The surface covered by this antibody Fv combines acidic and basic side chains, exposed backbone and a small hydrophobic patch, spread over several helices and their adjoining loops. It belongs to a helix-turn-helix transcriptional regulator from Enterococcus cecorum. All structures and effects on binding described here were computed, and none was measured.

Target: MNGYQKLKELRESKGLSIEEMAKLLGRTPKTYKRIEDGITLITGYNFLKRIKENFPDFDMNELYKS

Starting design: VH: EVQLQQSGAELVKAGASVKLSCPASGLTSGVNLIHWVKQRPEQGLEWIGRIAITLNNIKFDPKFQGKATITADTSSNTAYLQLSSLTSEDTAVYYCAREGSHSLLYWGQGTTLTVSS VL: DIQMTQSSSSFSVSLGDRVTITCKATEDISNYLAWYQQKPGSAPRLLISGASKLQTGVPSRFSGSGSGKDYTLSITSLQTEDVATYYCQQSRKLPTTFGGGTKLEIK

Co-folded model of the target and the binder:
Amino acid sequence: MNGYQKLKELRESKGLSIEEMAKLLGRTPKTYKRIEDGITLITGYNFLKRIKENFPDFDMNELYKS
Amino acid sequence: EVQLQQSGAELVKAGASVKLSCPASGLTSGVNLIHWVKQRPEQGLEWIGRIAITLNNIKFDPKFQGKATITADTSSNTAYLQLSSLTSEDTAVYYCAREGSHSLLYWGQGTTLTVSS
Amino acid sequence: DIQMTQSSSSFSVSLGDRVTITCKATEDISNYLAWYQQKPGSAPRLLISGASKLQTGVPSRFSGSGSGKDYTLSITSLQTEDVATYYCQQSRKLPTTFGGGTKLEIK
């Protein structure tokens, strides 16, 4: 289990497309998909801030569990 | 503070339609996922559907196909539930609720709909 | 669709009791499970998200546990204000679904 899997589960549970989620989190669809697929690390203050803003009760610690 | 100020009680004749509103206030920037939940008298909670207002992305339970329509006005952050061809089975309290990540975090007070024959 | 079953529709309870309410899913819901409290005439109130995360302002006598398909809401030392109906909800897949509810009544 890893943080990018939790992010994918979040998106899918809400029925959101890669494009829609990328828009909400301030990334291009390509970059967001690379994050969700575990190719690019989940980093960057603005990305994490947007997760908090869009999903305020999401446990941010889930992103860093291995 | 997030508040969902639902429209007032409705008494409507069978066969008619009704449109219930859920204006939301205190929302911050970001996606606003507003859900509609039905509760018949002395019964449990039943999910109707939800709208992601800023995306105009609508999902609903197929059981409500042809009965329920969910829309929104993004300028006023208001979600709407329209119910058509009303019958006594539609007599219920209808709640709107704002979702957090995986839970309905803020709830409106509910709108009571009574369908008369 | 994922069905949610709560084992009892009602319990007769006494103040100070430890109460356990269970909720079973037809599929693994990976802790995408919430618990709500509803008092007569009021909207439901979120108590627990993510199977075990207690919401701000909810008394610590409430706790949630479980995994996979089987989840539990526990109330230790039942108080008068805890008399209500309790619902579980899965949010793993759309359509999101509620359990049938468990009503607590004072003997």

Numbering is sequential along each chain. Antibody residues are marked VH or VL, and unmarked residues belong to the target. Initially, CDR-H1 lay against Leu24, Asn54 and Phe55, CDR-H2 ran from Lys14 to Leu24, CDR-H3 spanned Lys14 and Asp57, and CDR-L1 reached Glu9.

## Round 1: VH N57H

VH Asn57, in CDR-H2, rested against Glu20 and hydrogen-bonded to it. With histidine there, computed binding went down. The new residue made the same contacts, so they do not explain the decline, although the larger ring may have been harder to accommodate. The starting design remained the running best.

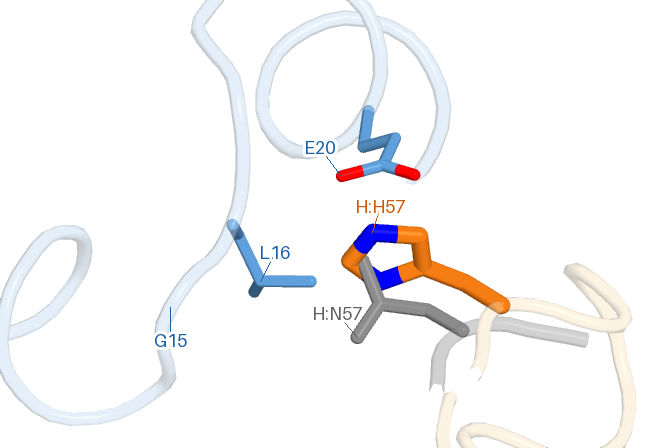
VH N57H near Gly15, Leu16 and Glu20, with the old side chain gray, the new one orange and target residues blue. These views use one predicted model apiece and draw its polar contacts as dashes; a bond that most other predictions lack is treated as absent in the text.

## Round 2: VH S101K

In CDR-H3, VH Ser101 made backbone hydrogen bonds to Lys14 and Asp57, a further hydrogen bond to Asp57, and contact with Phe58. Lysine was predicted to be damaging and was not kept. It formed a salt bridge with Asp57 but lost Lys14 and Phe58, and neighboring VH Gly100 also lost its bond to Lys14. A long side chain probably disturbed the loop's close approach more than the charge pair could repay.

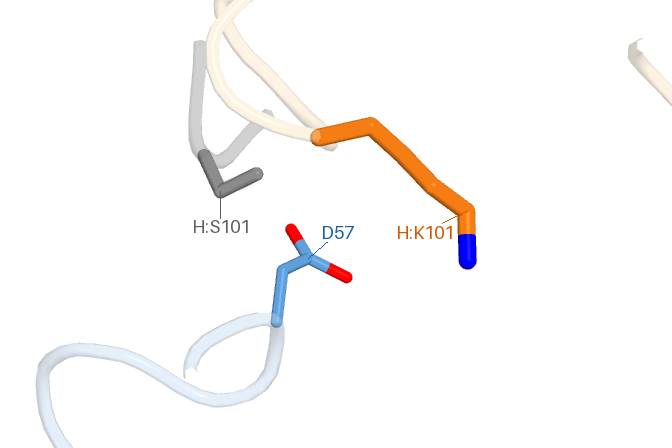
VH S101K beside Asp57, with the old binder laid onto the new pose.

## Round 3: VH N57S

This substitution put serine in place of the asparagine that lay against Glu20 and hydrogen-bonded to it. The variant was predicted to bind more tightly and became the running best.

Serine kept the hydrogen bond without the packing. VH Arg50 gained a bond to the Gly15 backbone, VL Tyr32 reached Ser13, and VL Leu94 replaced VH Lys59 against Gly15, while VH Gly100 and Ser101 lost their bonds to Lys14. Together with round 1, this suggests that a small polar residue here let the surrounding loops settle better.

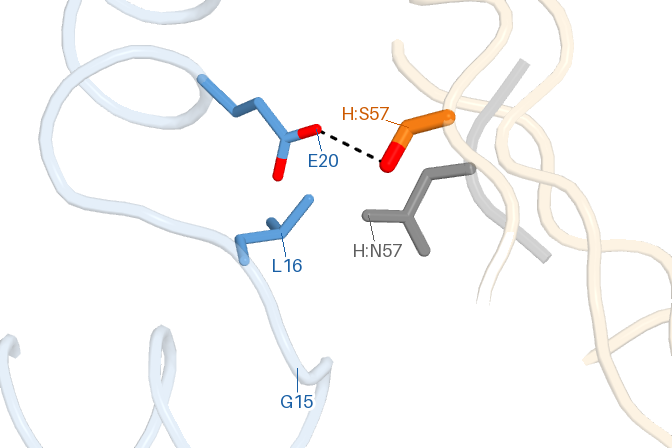
VH N57S with Gly15, Leu16 and Glu20.

## Round 4: VH L33I and VL R92E

VH Leu33, in CDR-H1, leaned on Lys14, and VL Arg92, in CDR-L3, formed a salt bridge with Glu12. Changing both was predicted to be severely damaging, and the pair was discarded. The variant could not be placed reliably on the target, so its contacts are unknown. A glutamate facing Glu12 could have caused repulsion, but isoleucine's branching might also have interfered.

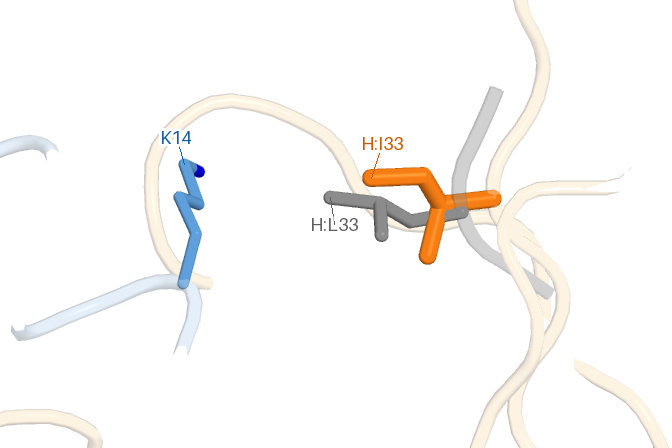
VH L33I near Lys14, with the variant laid onto the earlier design's pose.

## Round 5: VH V31L and VL S30R

VH Val31, in CDR-H1, sat against Leu24, Asn54 and Phe55, with a backbone hydrogen bond to Asn54. VL Ser30, in CDR-L1, had no consistent partner. Computed binding went up, and both substitutions were carried forward.

Leucine preserved valine's contacts. Arginine reached Met1 and formed a salt bridge with Glu9, despite the like charge of nearby Lys6, while VH Glu99 stopped packing against Lys14. The new charge pair is a plausible source of the gain, but a fuller fit by leucine may also have contributed.

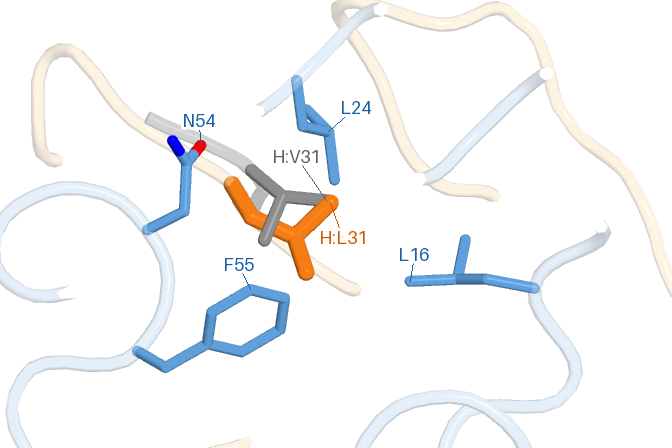
VH V31L among Leu16, Leu24, Asn54 and Phe55.

## Round 6: VH G30L and VH L55I

VH Gly30, in CDR-H1, only grazed Glu53 and Asn54, whereas VH Leu55, in CDR-H2, lay across Glu20, Lys23 and Leu24. The double variant was predicted to bind more weakly and was set aside. The new leucine met Glu53, and isoleucine kept its predecessor's partners. These contacts reveal no cause, though lost glycine flexibility or a poorer isoleucine fit could be responsible.

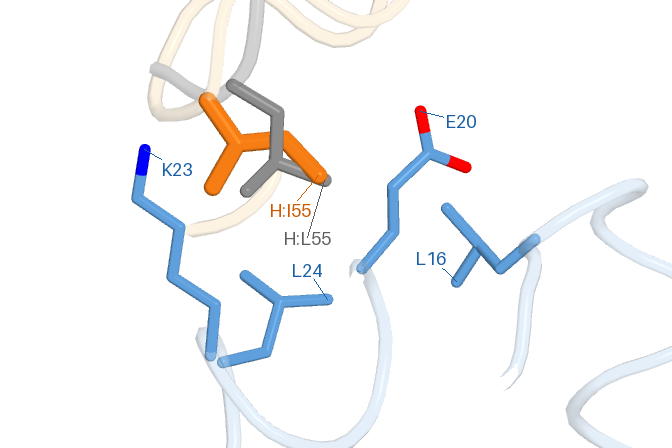
VH L55I facing Leu16, Glu20, Lys23 and Leu24.

## Round 7: VH L33F

In the running best, VH Leu33 made only glancing contact with Lys14. Phenylalanine lowered computed binding, so leucine stayed. The ring did press against Lys14, and VL Arg92 formed a salt bridge with Glu12. Added contact was not enough, perhaps because a rigid ring crowded the antibody residues gathered around that lysine.

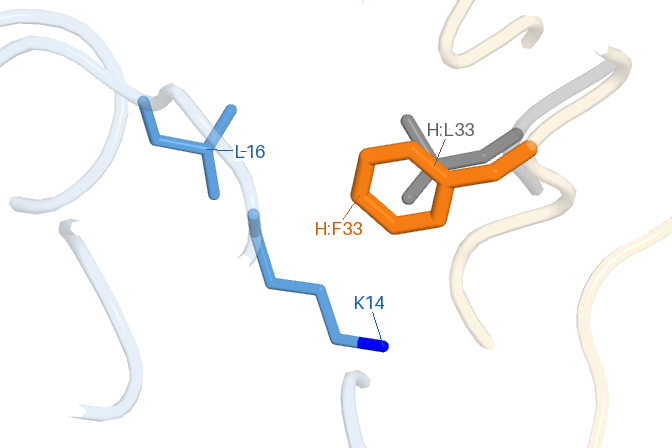
VH L33F next to Lys14 and Leu16.

## Round 8: VH H102D

VH His102, in CDR-H3, rested on Lys14. Aspartate was predicted to be tolerated, but brought no clear gain and was not adopted. It formed a salt bridge with Lys14 while sitting close to the negative Asp57, and the VL Arg92 bridge to Glu12 appeared again. Attraction and repulsion may have roughly canceled.

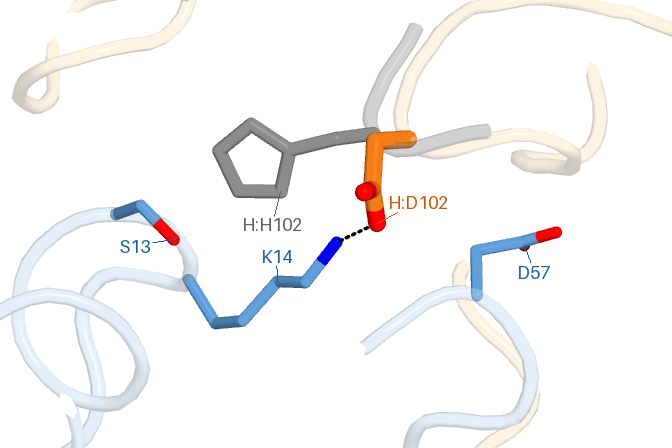
VH H102D with Ser13, Lys14 and Asp57.

## Round 9: VL Y32F and VL S91G

VL Tyr32, in CDR-L1, hydrogen-bonded to Glu9 and lay against Glu9 and Ser13. VL Ser91, in CDR-L3, just brushed Ser13. Computed binding was about the same after both substitutions, and the running best stood. Phenylalanine retained the packing without the hydrogen bond, and glycine remained marginal. The tyrosine hydroxyl therefore seemed dispensable, unless the second substitution masked its loss.

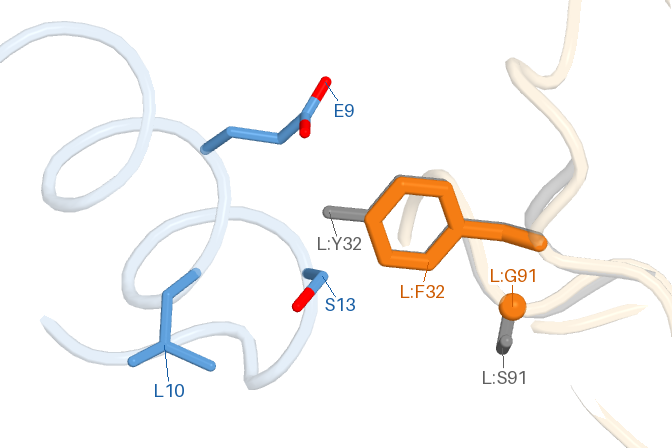
VL Y32F and VL S91G near Glu9, Leu10 and Ser13.

## Round 10: VL Y32N

The same tyrosine, with its contacts to Glu9 and Ser13, was next replaced by asparagine. This was predicted to be damaging and was dropped. Asparagine can form hydrogen bonds, but here it made no lasting contact with the target. Read with round 9, the result suggests that the ring's reach and flat surface mattered more than polarity.

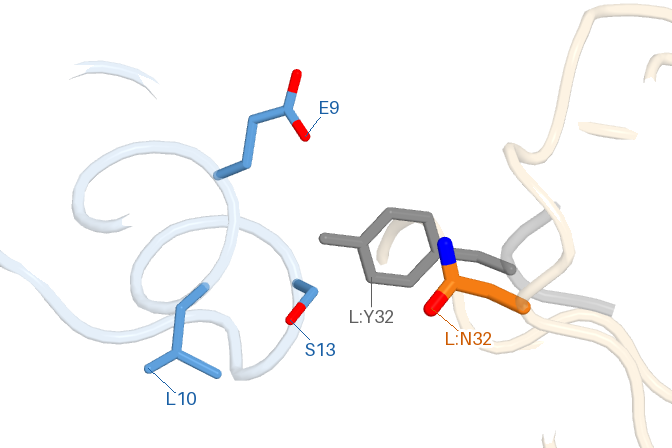
VL Y32N opposite Glu9, Leu10 and Ser13.

## Round 11: VH R50E

VH Arg50, in CDR-H2, hydrogen-bonded to the backbone of Lys14 and Gly15, where a helix gives way to a loop. With glutamate, computed binding fell sharply, and arginine was retained.

Glutamate scarcely reached Lys14, and VH Leu31 lost its packing against Asn54. Salt bridges from VH Lys59 to Glu20 and VL Arg92 to Glu12 did not compensate. Carbonyl oxygens at a helix end favor hydrogen-bond donors and positive charge, which probably explains why an acid suited this site poorly despite the nearby lysine.

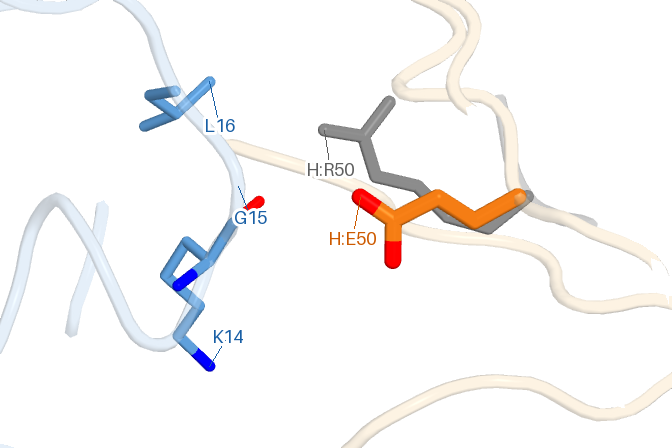
VH R50E by Lys14, Gly15 and Leu16.

## Round 12: VH L31Q

VH Leu31 covered Leu24, Asn54 and Phe55 and made a backbone hydrogen bond to Asn54. Glutamine left predicted binding essentially unchanged and was not carried forward.

The pose shifted, leaving glutamine only lightly touching Glu53. VH Asn32 took over at Leu24 and Asn54, and VH Leu33 packed against Lys14, while VH Ser101 lost its bond to Asp57 and VL Tyr32 left Ser13. Neighboring residues apparently made up for the missing leucine.

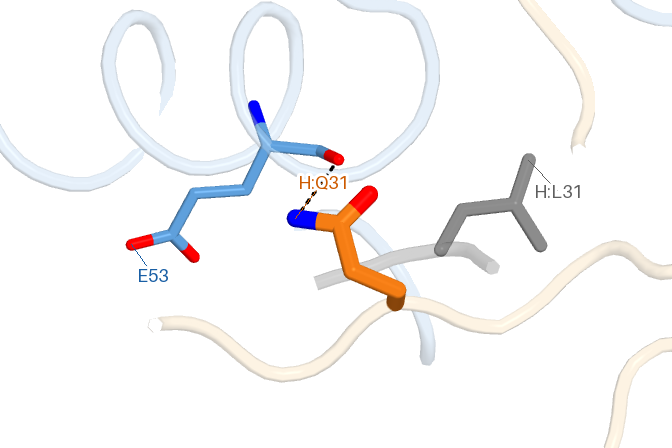
VH L31Q near Glu53, with the old binder laid onto the new pose.

## Round 13: VH S101G

By this stage, VH Ser101 held the target through a backbone hydrogen bond to Asp57. Removing its side chain was predicted to be advantageous, and the variant became the running best.

In a shifted pose, the glycine backbone bonded to both Lys14 and Asp57. VH Arg98 reached the Glu53 backbone, VH Glu99 packed against Lys14 and VH Lys59 returned to Gly15, although VH Leu31 let go of Asn54 and Phe55. Glycine's small size and flexibility likely let CDR-H3 sit closer, consistent with lysine's poor showing in round 2.

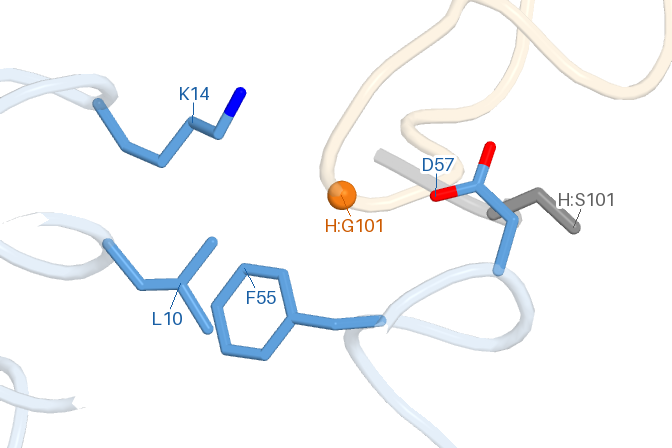
VH S101G amid Leu10, Lys14, Phe55 and Asp57, with the old binder laid onto the new pose.

## Round 14: VH S29R and VL R30P

VH Ser29, in CDR-H1, hydrogen-bonded to Glu53. VL Arg30, close to Lys6, touched Met1 and formed a salt bridge with Glu9. Together, the substitutions were predicted to weaken binding, and neither was kept.

Neither new residue engaged the target consistently. The pose moved, restoring VH Leu31 to Asn54 and Phe55 but undoing the round 13 gains at VH Lys59, Arg98 and Glu99. Losing either original residue's polar contact could account for the decline.

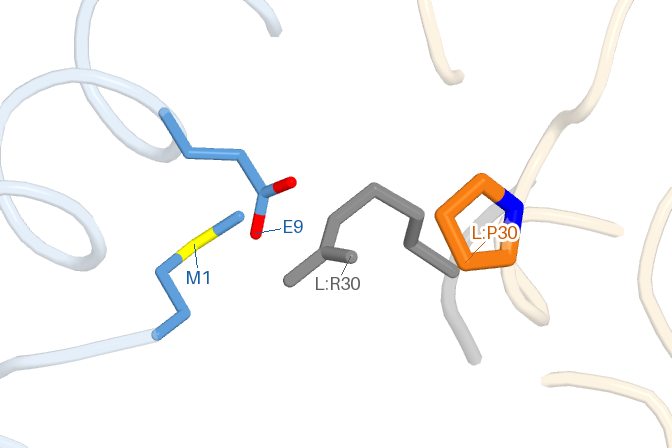
VL R30P with Met1 and Glu9.

## Round 15: VH R98N

At the base of CDR-H3, VH Arg98 bonded to the Glu53 backbone and lay against Pro56. The asparagine variant was predicted to bind more weakly and was not taken up.

Asparagine, probably too short to span the gap, found no stable partner. As the pose changed, VH Leu31 met Phe55 and VH His102 engaged Ser13 and Lys14, but VH Leu55 left Glu20 and Lys23, and VH Lys59 left Gly15.

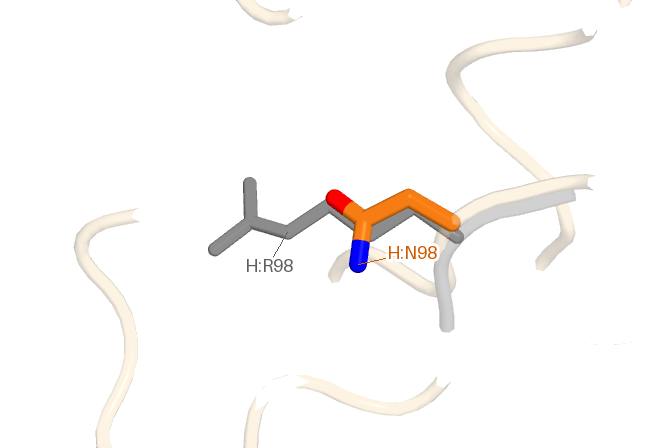
VH R98N, with the old binder laid onto the new pose and no target residue close enough to be drawn.

## The final design and what the target favors

The best design overall came from round 13 and carried VH V31L, VH N57S, VH S101G and VL S30R. It was predicted to bind far more tightly than the start, with a confidently modelled interface.

Final design: VH: EVQLQQSGAELVKAGASVKLSCPASGLTSGLNLIHWVKQRPEQGLEWIGRIAITLNSIKFDPKFQGKATITADTSSNTAYLQLSSLTSEDTAVYYCAREGGHSLLYWGQGTTLTVSS VL: DIQMTQSSSSFSVSLGDRVTITCKATEDIRNYLAWYQQKPGSAPRLLISGASKLQTGVPSRFSGSGSGKDYTLSITSLQTEDVATYYCQQSRKLPTTFGGGTKLEIK

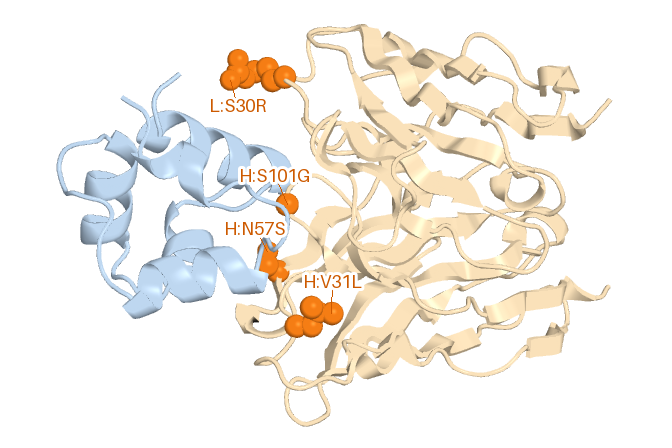
The whole final complex, with the target pale blue, the binder pale orange and side chains that differ from the start shown as orange spheres.

The predictions favor an interface centered on Lys14 and Asp57. CDR-H3 did best with glycine at VH 101, its backbone bonding to both, while VH Glu99 paired with Lys14. Long, positive hydrogen-bond donors suited the exposed target backbone: VH Arg50 at Lys14 and Gly15, and VH Arg98 at Glu53.

Glu20 favored a small polar partner at VH 57, beside the hydrophobic VH Leu55. Around Glu9, the models favor an aromatic ring at VL 32 and probably arginines at VL 30 and VL 92, though those two were changed only in paired substitutions. VH 31 and VH 102 appeared more permissive.

The predictions argue against added bulk at VH 33, 57 and 101, short polar replacements at VH 98 and VL 32, and especially an acid at VH 50. They give little support to a new salt bridge that comes at the expense of backbone hydrogen bonds.